The target is a TlpA family protein disulfide reductase from Gammaproteobacteria.

Target sequence: MTEHRKTMRFIFILIIALSASTKSAAQDVVDISQYKGKVVYLDFWASWCIPCRKSFPWMNEIRQKYSPDELAIVAVNLDKERKLAEEFLKKYPAEFEIVFDPAGSSAKKYQILGLPSSLLIDRNGKIISTQTGFFKKKISLYNSKVEAAVRQKSEE

Starting minibinder sequence: QDPADRIQQEYKERFRKFMEKHGLSEKVEELVESDNFSTFMFWILFSSGNPELLKLLIKLIRAIMDDDSDETKKRLAEFKKKFIESMKQQ

Backbone model:
Amino acid sequence: MTEHRKTMRFIFILIIALSASTKSAAQDVVDISQYKGKVVYLDFWASWCIPCRKSFPWMNEIRQKYSPDELAIVAVNLDKERKLAEEFLKKYPAEFEIVFDPAGSSAKKYQILGLPSSLLIDRNGKIISTQTGFFKKKISLYNSKVEAAVRQKSEE
Amino acid sequence: QDPADRIQQEYKERFRKFMEKHGLSEKVEELVESDNFSTFMFWILFSSGNPELLKLLIKLIRAIMDDDSDETKKRLAEFKKKFIESMKQQ
Repeated sequence: MTEHRKTMRFIFILIIALSASTKSAAQDVVDISQYKGKVVYLDFWASWCIPCRKSFPWMNEIRQKYSPDELAIVAVNLDKERKLAEEFLKKYPAEFEIVFDPAGSSAKKYQILGLPSSLLIDRNGKIISTQTGFFKKKISLYNSKVEAAVRQKSEE
Repeated sequence: QDPADRIQQEYKERFRKFMEKHGLSEKVEELVESDNFSTFMFWILFSSGNPELLKLLIKLIRAIMDDDSDETKKRLAEFKKKFIESMKQQ
């Protein structure tokens, strides 16, 4: 009986180790298909982006407000030098997923023409809102858009 | 003190050097302090190494500095099209 449980523990440990070795650092293009069935908040930022400091605390707040099953928050970094992004993150920690895109391949895919930029993507993968800039006086609007997207039922 | 402040000052200086190199220094501090600085810096960084795209960017920035709204609109449309097409190029 204990041999069967040891085998299941070994397989479980191996899966965890494989997951840890597949860190998401240095992805060239963000893959939204992995979030099918969830609302996705897709943010584009860089360490030298002055308004980006203001959006990170707000994204942590919405991360805490919604279950990971309802909402994915993915912040795509555009720094050429990853260590600058890491310095920013020490001061402005992220409780959400960071994807590094130094080549700008994801920025091209989503036609990002300014920073900061964000997209709200529904459970079916449809872009339902885009925003350039981040303004503290508009936080109530940003909250309402996320809430409406999360409350919207999946379309057939 | 703040690492983000140090990084942003470094990138403001890179922006000033770019502007001086291309004869665009007249209003550089207005652009450095504008709400659009991060967008300008994004364009510069992702136009580097593409001489044709860099030419379009310089014309666009000149139009912005001259406060010529019709020329700015024209140059912005032209730059945006080329910028999007080129971002995947190595």

All structures and binding effects described here are computed, and none has been measured.

The first mutant, Q8K, is a predicted loss for binding. In the starting sequence, which serves as the working design, Q8 on the binder's helix 1 rests against target W48 and I50 and donates or accepts a hydrogen bond at target R53. Lysine keeps only the I50 contact and brings a positive charge close to the arginine. Repulsion, added to the lost contacts, probably accounts for the drop, and Q8 stays.

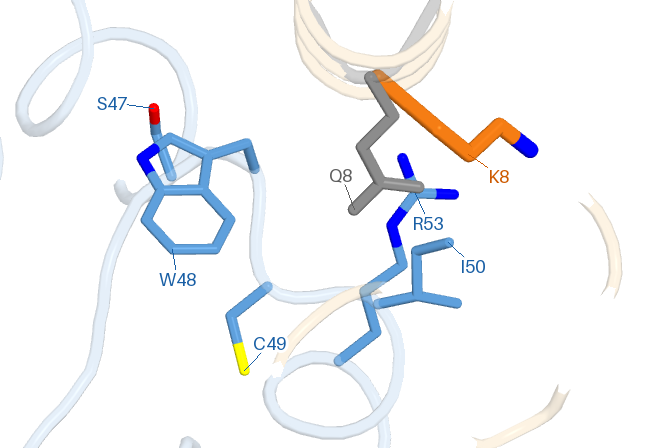
Q8K beside target W48, I50 and R53, with the old side chain in gray, the new one in orange and target residues in blue. These views use one predicted model apiece and draw its polar contacts as dashes; a bond that most other predictions lack is treated as absent in the text.

With Y11D, the modelled grip on the target is far weaker than in the working design. Y11, further along helix 1, lies against target W48, whereas the mutant cannot be placed on the target with confidence. A short, charged aspartate is probably a poor substitute for an aromatic ring against tryptophan. The tyrosine is retained.

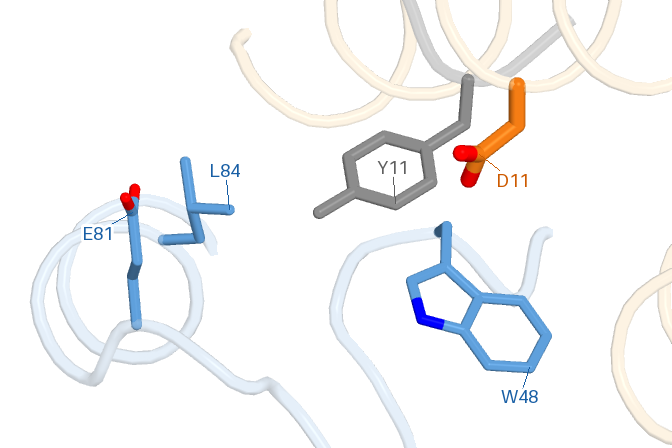
Y11D with target W48, E81 and L84.

The D2A mutant is predicted to bind about as well as the working design. D2, in the binder's N-terminal loop, touches target K91, and alanine does too, while binder I7 picks up a contact with target E87. The acidic group seems dispensable here, but removing it offers no advantage, so the mutation is not kept.

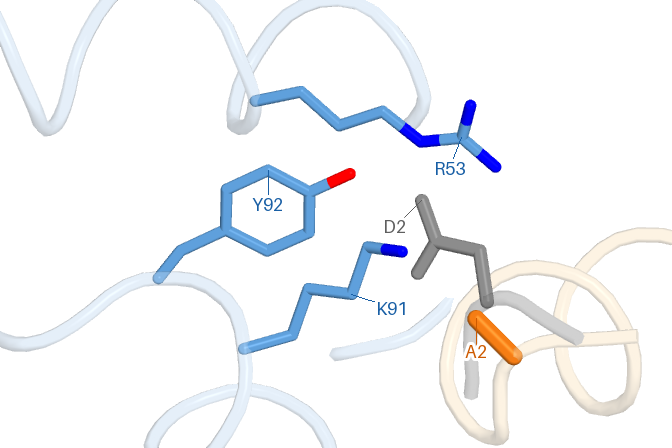
D2A with target R53, K91 and Y92.

For D2S with K80F, computed binding is far poorer than that of the working design. D2 had touched target K91, and K80 on binder helix 5 had lain against target L113, but the mutant has no reliable pose to inspect. Since position 2 tolerates alanine, suspicion falls on the bulky phenylalanine at 80, although it is not tested alone. Both mutations are dropped.

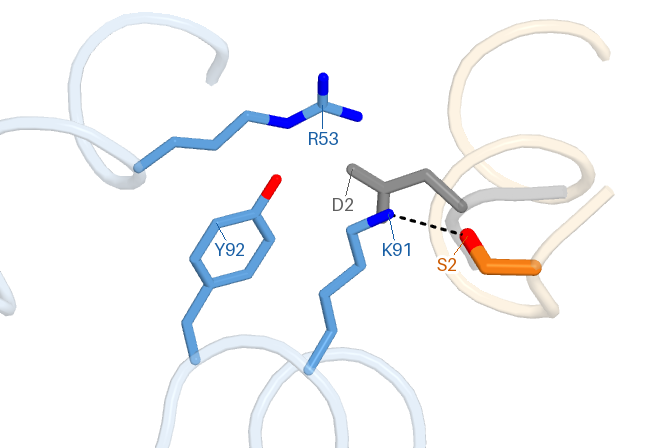
D2S with target R53, K91 and Y92.

A4I is a predicted gain for binding. A4, near the start of helix 1, has just a backbone hydrogen bond to target R53. Isoleucine instead nestles among target R53, E87, F88, K91 and Y92. Its branched, nonpolar side chain plausibly fills a hollow that alanine leaves open, lined by two aromatic rings and the carbon stems of three charged residues. Elsewhere, binder I7 reaches target E87 and Q8 gains a hydrogen bond to the target C49 backbone, while binder S38 loses touch with C49. This mutant becomes the working design.

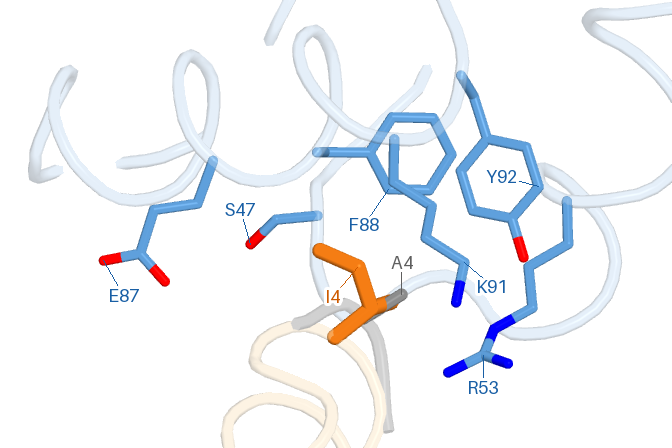
A4I among target S47, R53, E87, F88, K91 and Y92.

In the mutant combining I7A and F83Y, the predicted hold on the target is much weaker. Binder I7 spans target S47, W48, L84 and E87, of which alanine reaches only L84. On helix 5, Y83 keeps the phenylalanine's contact with target L113 and adds a hydrogen bond to the target I112 backbone. Binder I4, Q8 and F37 each lose an interaction as well. Lost packing at position 7 is a plausible cause, but the two mutations cannot be separated, and neither is kept.

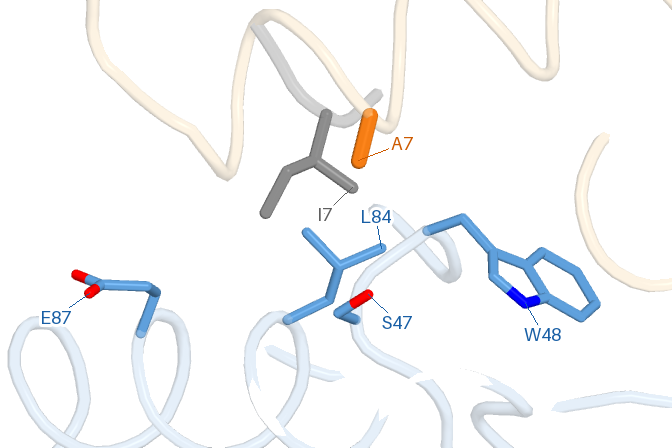
I7A with target S47, W48, L84 and E87.

The F37E and L45F double mutant is expected to be a far worse binder than the working design. Both positions lie on helix 3, where F37 meets target I50 and L45 meets target W48. No dependable complex emerges for the mutant. Glutamate may be unwelcome beside a nonpolar isoleucine, or phenylalanine may crowd the tryptophan, and the result does not distinguish these possibilities. The original residues stay.

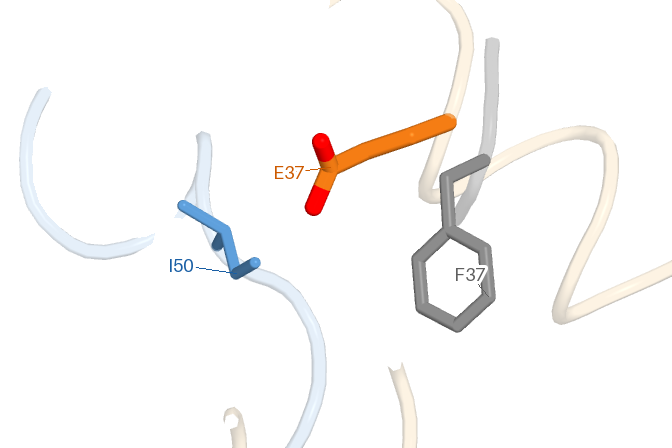
F37E beside target I50.

With D5A and Q90R together, binding is likely worse than that of the working design. Alanine removes the salt bridge from D5 on helix 1 to target R53, while the binder's last residue makes no lasting contact as either glutamine or arginine. Binder I4 and I7 also lose contacts, though S38 and F46 each gain one. The missing charge pair is the more natural explanation, without being isolated. The pair is set aside.

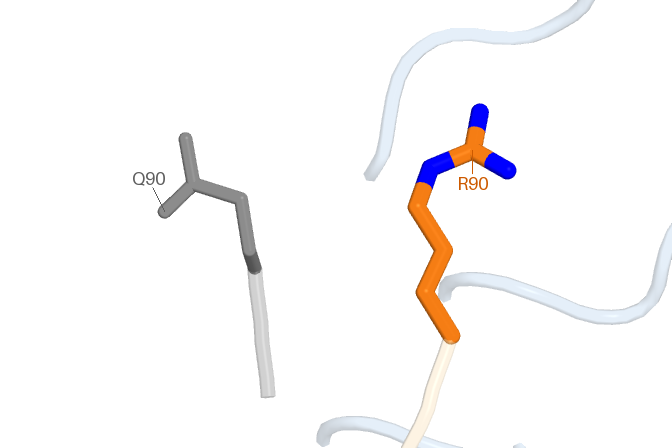
Q90R, with the old binder laid onto the new pose and no target residue near enough to be drawn.

R6Q with Q89R is predicted to be binding-neutral. Glutamine gives up the salt bridge between R6 on helix 1 and target E87, and position 89 on helix 5 has no persistent target contact before or after. This salt bridge appears to contribute little, perhaps because water competes well for its charges. The working design is unchanged.

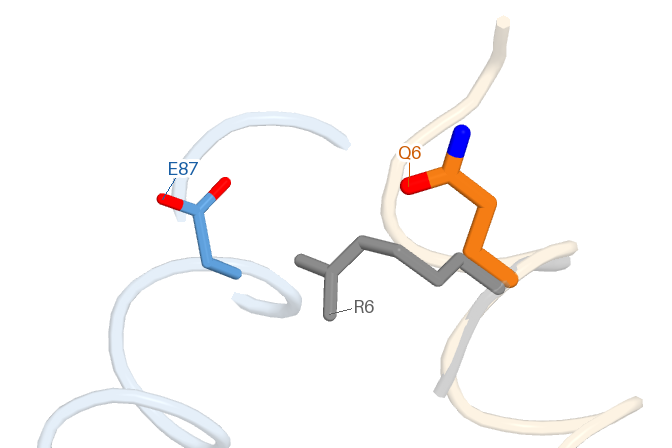
R6Q beside target E87.

In the I7D mutant, the computed association with the target is weaker. Of the isoleucine's four target partners, S47, W48, L84 and E87, aspartate packs against only L84, and its negative charge sits near that of E87. Binder I4 also loses target Y92, and Q8 loses its bond to the target C49 backbone, although binder F42 gains target W48. Less nonpolar contact and charge repulsion probably both count against the mutation, so I7 stays.

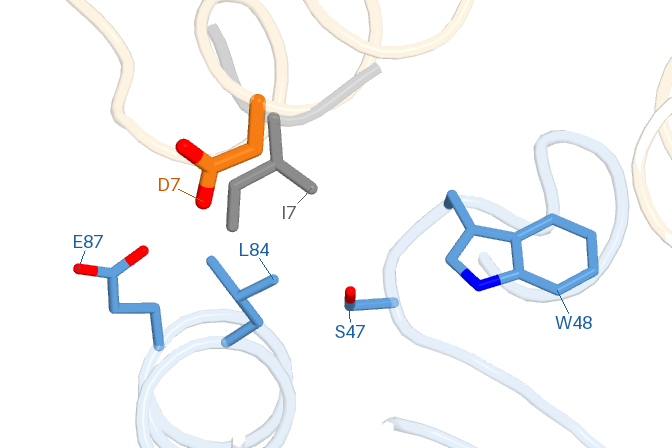
I7D with target S47, W48, L84 and E87.

The mutant carrying F83L and M87Y is predicted to be a better binder than the working design. Both mutations are on helix 5. Leucine preserves the contact that F83 made with target L113. Tyrosine preserves the methionine's contacts with target K108 and Q111 and adds a hydrogen bond to the target I112 backbone, while binder F46 gains target L78. The smaller leucine may leave room for tyrosine to reach that backbone, but neither mutation can take the credit alone. Both enter the working design.

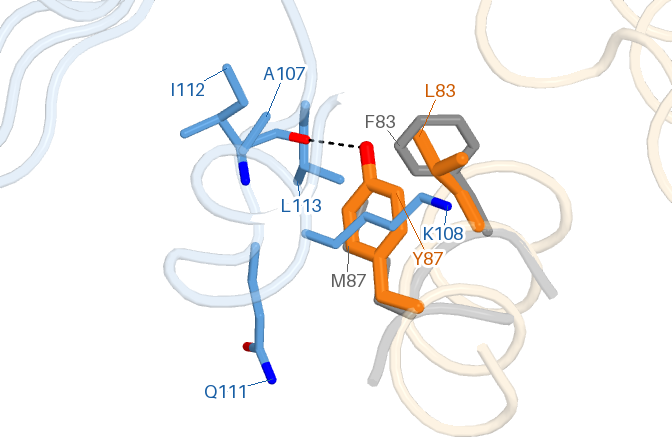
M87Y and F83L with target A107, K108, Q111, I112 and L113.

For Q8L with Y87Q, predicted binding falls below that of the working design. Binder Q8 now has hydrogen bonds to target R53 and the backbone of target S47 and C49, and touches target W48 and I50. Leucine retains only I50. Q87 keeps the tyrosine's contacts with target K108 and Q111 and even its bond to I112, though without the broad ring. Binder I4, F37 and F46 each lose a contact. Either mutation could be responsible, and neither is adopted.

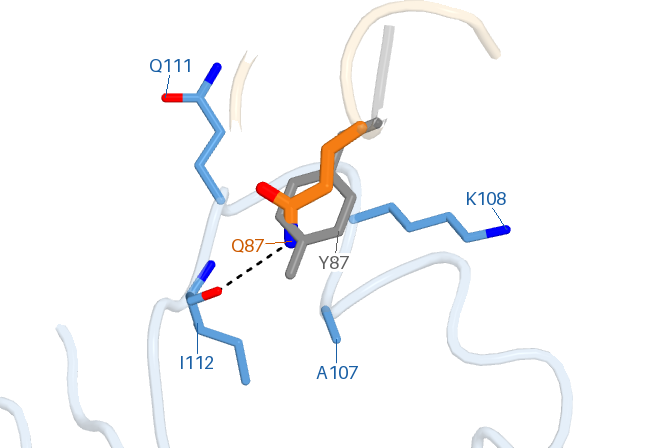
Y87Q with target A107, K108, Q111 and I112.

I7E is a predicted loss for binding. Glutamate forms a hydrogen bond to target S47 and still touches target L84, but it gives up the isoleucine's packing against W48 and E87 and approaches the negative charge of target D79. Binder I4 also slips away from target R53, K91 and Y92. As with aspartate, an acid seems ill suited to this partly nonpolar site flanked by acids, even with a new hydrogen bond. I7 is retained.

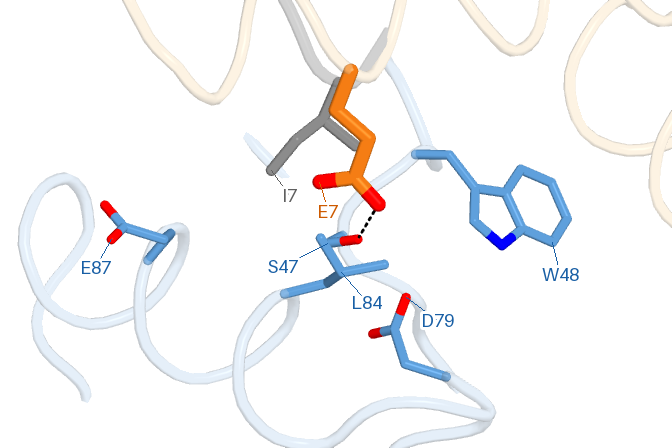
I7E with target S47, W48, D79, L84 and E87.

With D2Q and F42Y, the modelled attachment is about as strong as in the working design. Q2 replaces the salt bridge that D2 now makes to target K91 with a hydrogen bond. On helix 3, Y42 keeps the phenylalanine's contacts with target L78 and I112 through L115, adding W48 and a hydrogen bond to the I112 backbone. However, binder I4 loses target R53, E87 and Y92 while gaining S47. Gains and losses may cancel, and the pair is not carried forward.

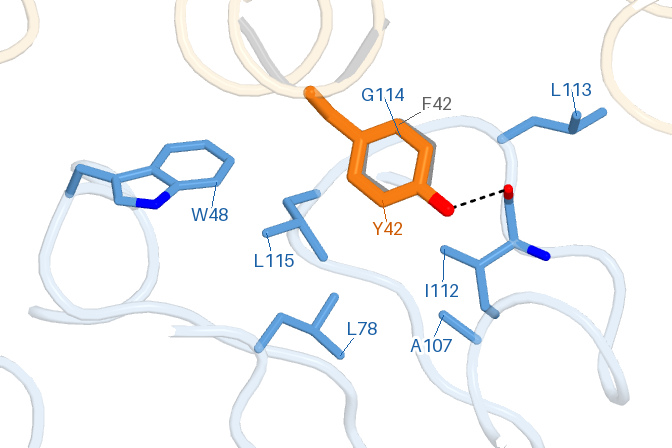
F42Y with target W48, L78, A107, I112, L113, G114 and L115.

The P3A mutant is expected to be as good a binder as the working design. P3, at the start of helix 1, only grazes target E87, and alanine settles against it more fully. Such a small contact at the edge of the interface apparently adds little, so proline stays.

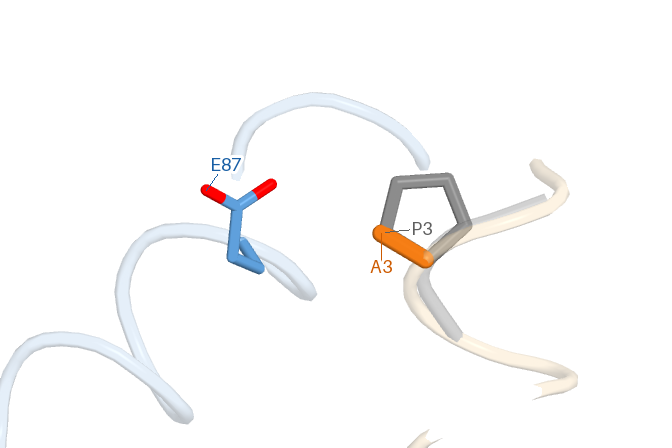
P3A beside target E87.

For F46W with L83Y, binding is likely poorer than that of the working design. On helix 3, F46 touches target L78, A107 and K108, whereas tryptophan keeps only A107 and adds G104. Y83 still touches target L113 and forms a hydrogen bond to the target I112 backbone, but binder Y87 loses its own bond there, and binder I84 loses L113. The two tyrosines may compete for one partner, or the larger ring at 46 may fit badly. Both mutations are dropped.

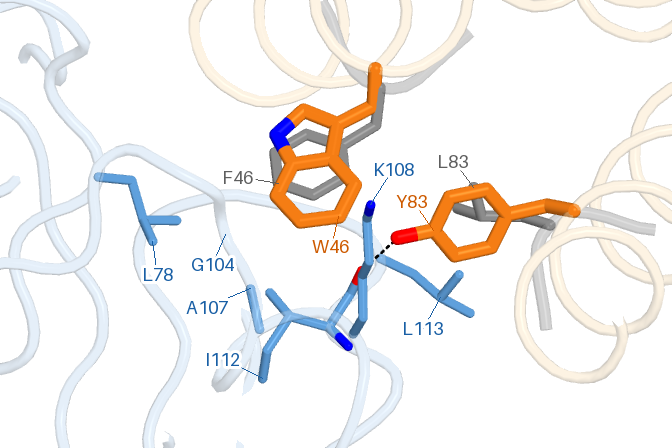
F46W and L83Y with target L78, G104, A107, K108, I112 and L113.

Q8L with S86Y is binding-neutral in the prediction. Leucine again sheds the glutamine's hydrogen bonds and its contact with target W48, keeping only I50. Position 86 on helix 5 makes no lasting target contact as serine or tyrosine. Binder P3 gains target E87 and binder S38 gains C49 and L115, while binder F37 loses I50. These shifts may compensate, but the contacts do not clearly explain the tie. It suggests that Y87Q contributed to the earlier loss with Q8L, although the accompanying mutation differs. Neither mutation is kept.

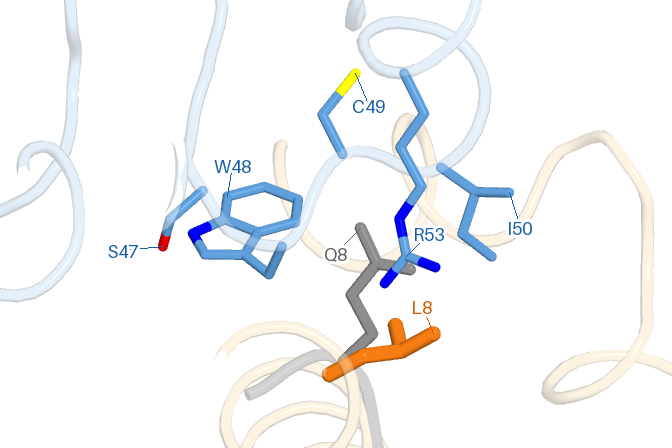
Q8L with target S47, W48, C49, I50 and R53.

The best design overall carries A4I, F83L and M87Y. It has a confidently modelled interface and is predicted to bind far better than the starting design.

Final sequence: QDPIDRIQQEYKERFRKFMEKHGLSEKVEELVESDNFSTFMFWILFSSGNPELLKLLIKLIRAIMDDDSDETKKRLAEFKKKLIESYKQQ

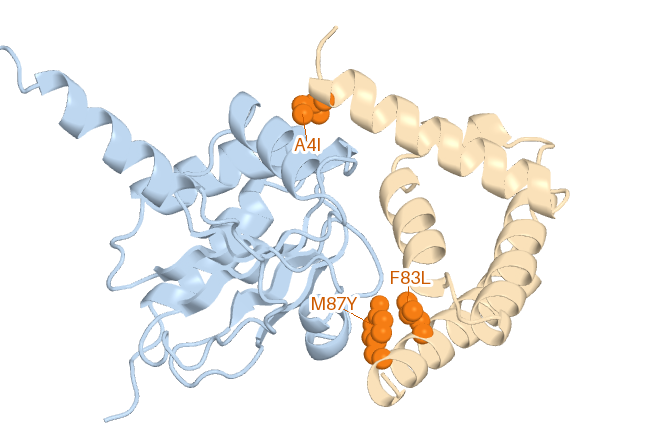
The final complex, with the target in pale blue, the binder in pale orange and the side chains that differ from the start as orange spheres.

Against this target, the predictions favor well-fitted nonpolar side chains supported by selected polar contacts. On binder helix 1, they favor isoleucine at 4, beside target F88 and Y92, isoleucine at 7, against target W48 and L84, and the ring of Y11 on W48. Near target R53, they support keeping an acid at binder position 5 and an uncharged residue at 8, where glutamine makes several hydrogen bonds but may not be essential.

On helix 3, the modelled interface relies on binder F37 against target I50, M41 and L45 against W48, and aromatic rings at 42 and 46 near L78. Binder S38, T39 and W43 form hydrogen bonds to the target backbone, though none of them is mutated here. On helix 5, the favored pairing is leucine at 83, against target L113, with tyrosine at 87, reaching the target I112 backbone. Binder positions 2, 3 and 6 appear more forgiving.

The predictions argue against acids at binder positions 7 and 11 and lysine at 8. Less certainly, because these mutations come only in pairs, they discourage alanine at 7, glutamate at 37, larger side chains at 45 and 46, phenylalanine at 80 and tyrosine at 83. An added hydrogen bond does not reliably improve predicted binding when nearby packing is lost.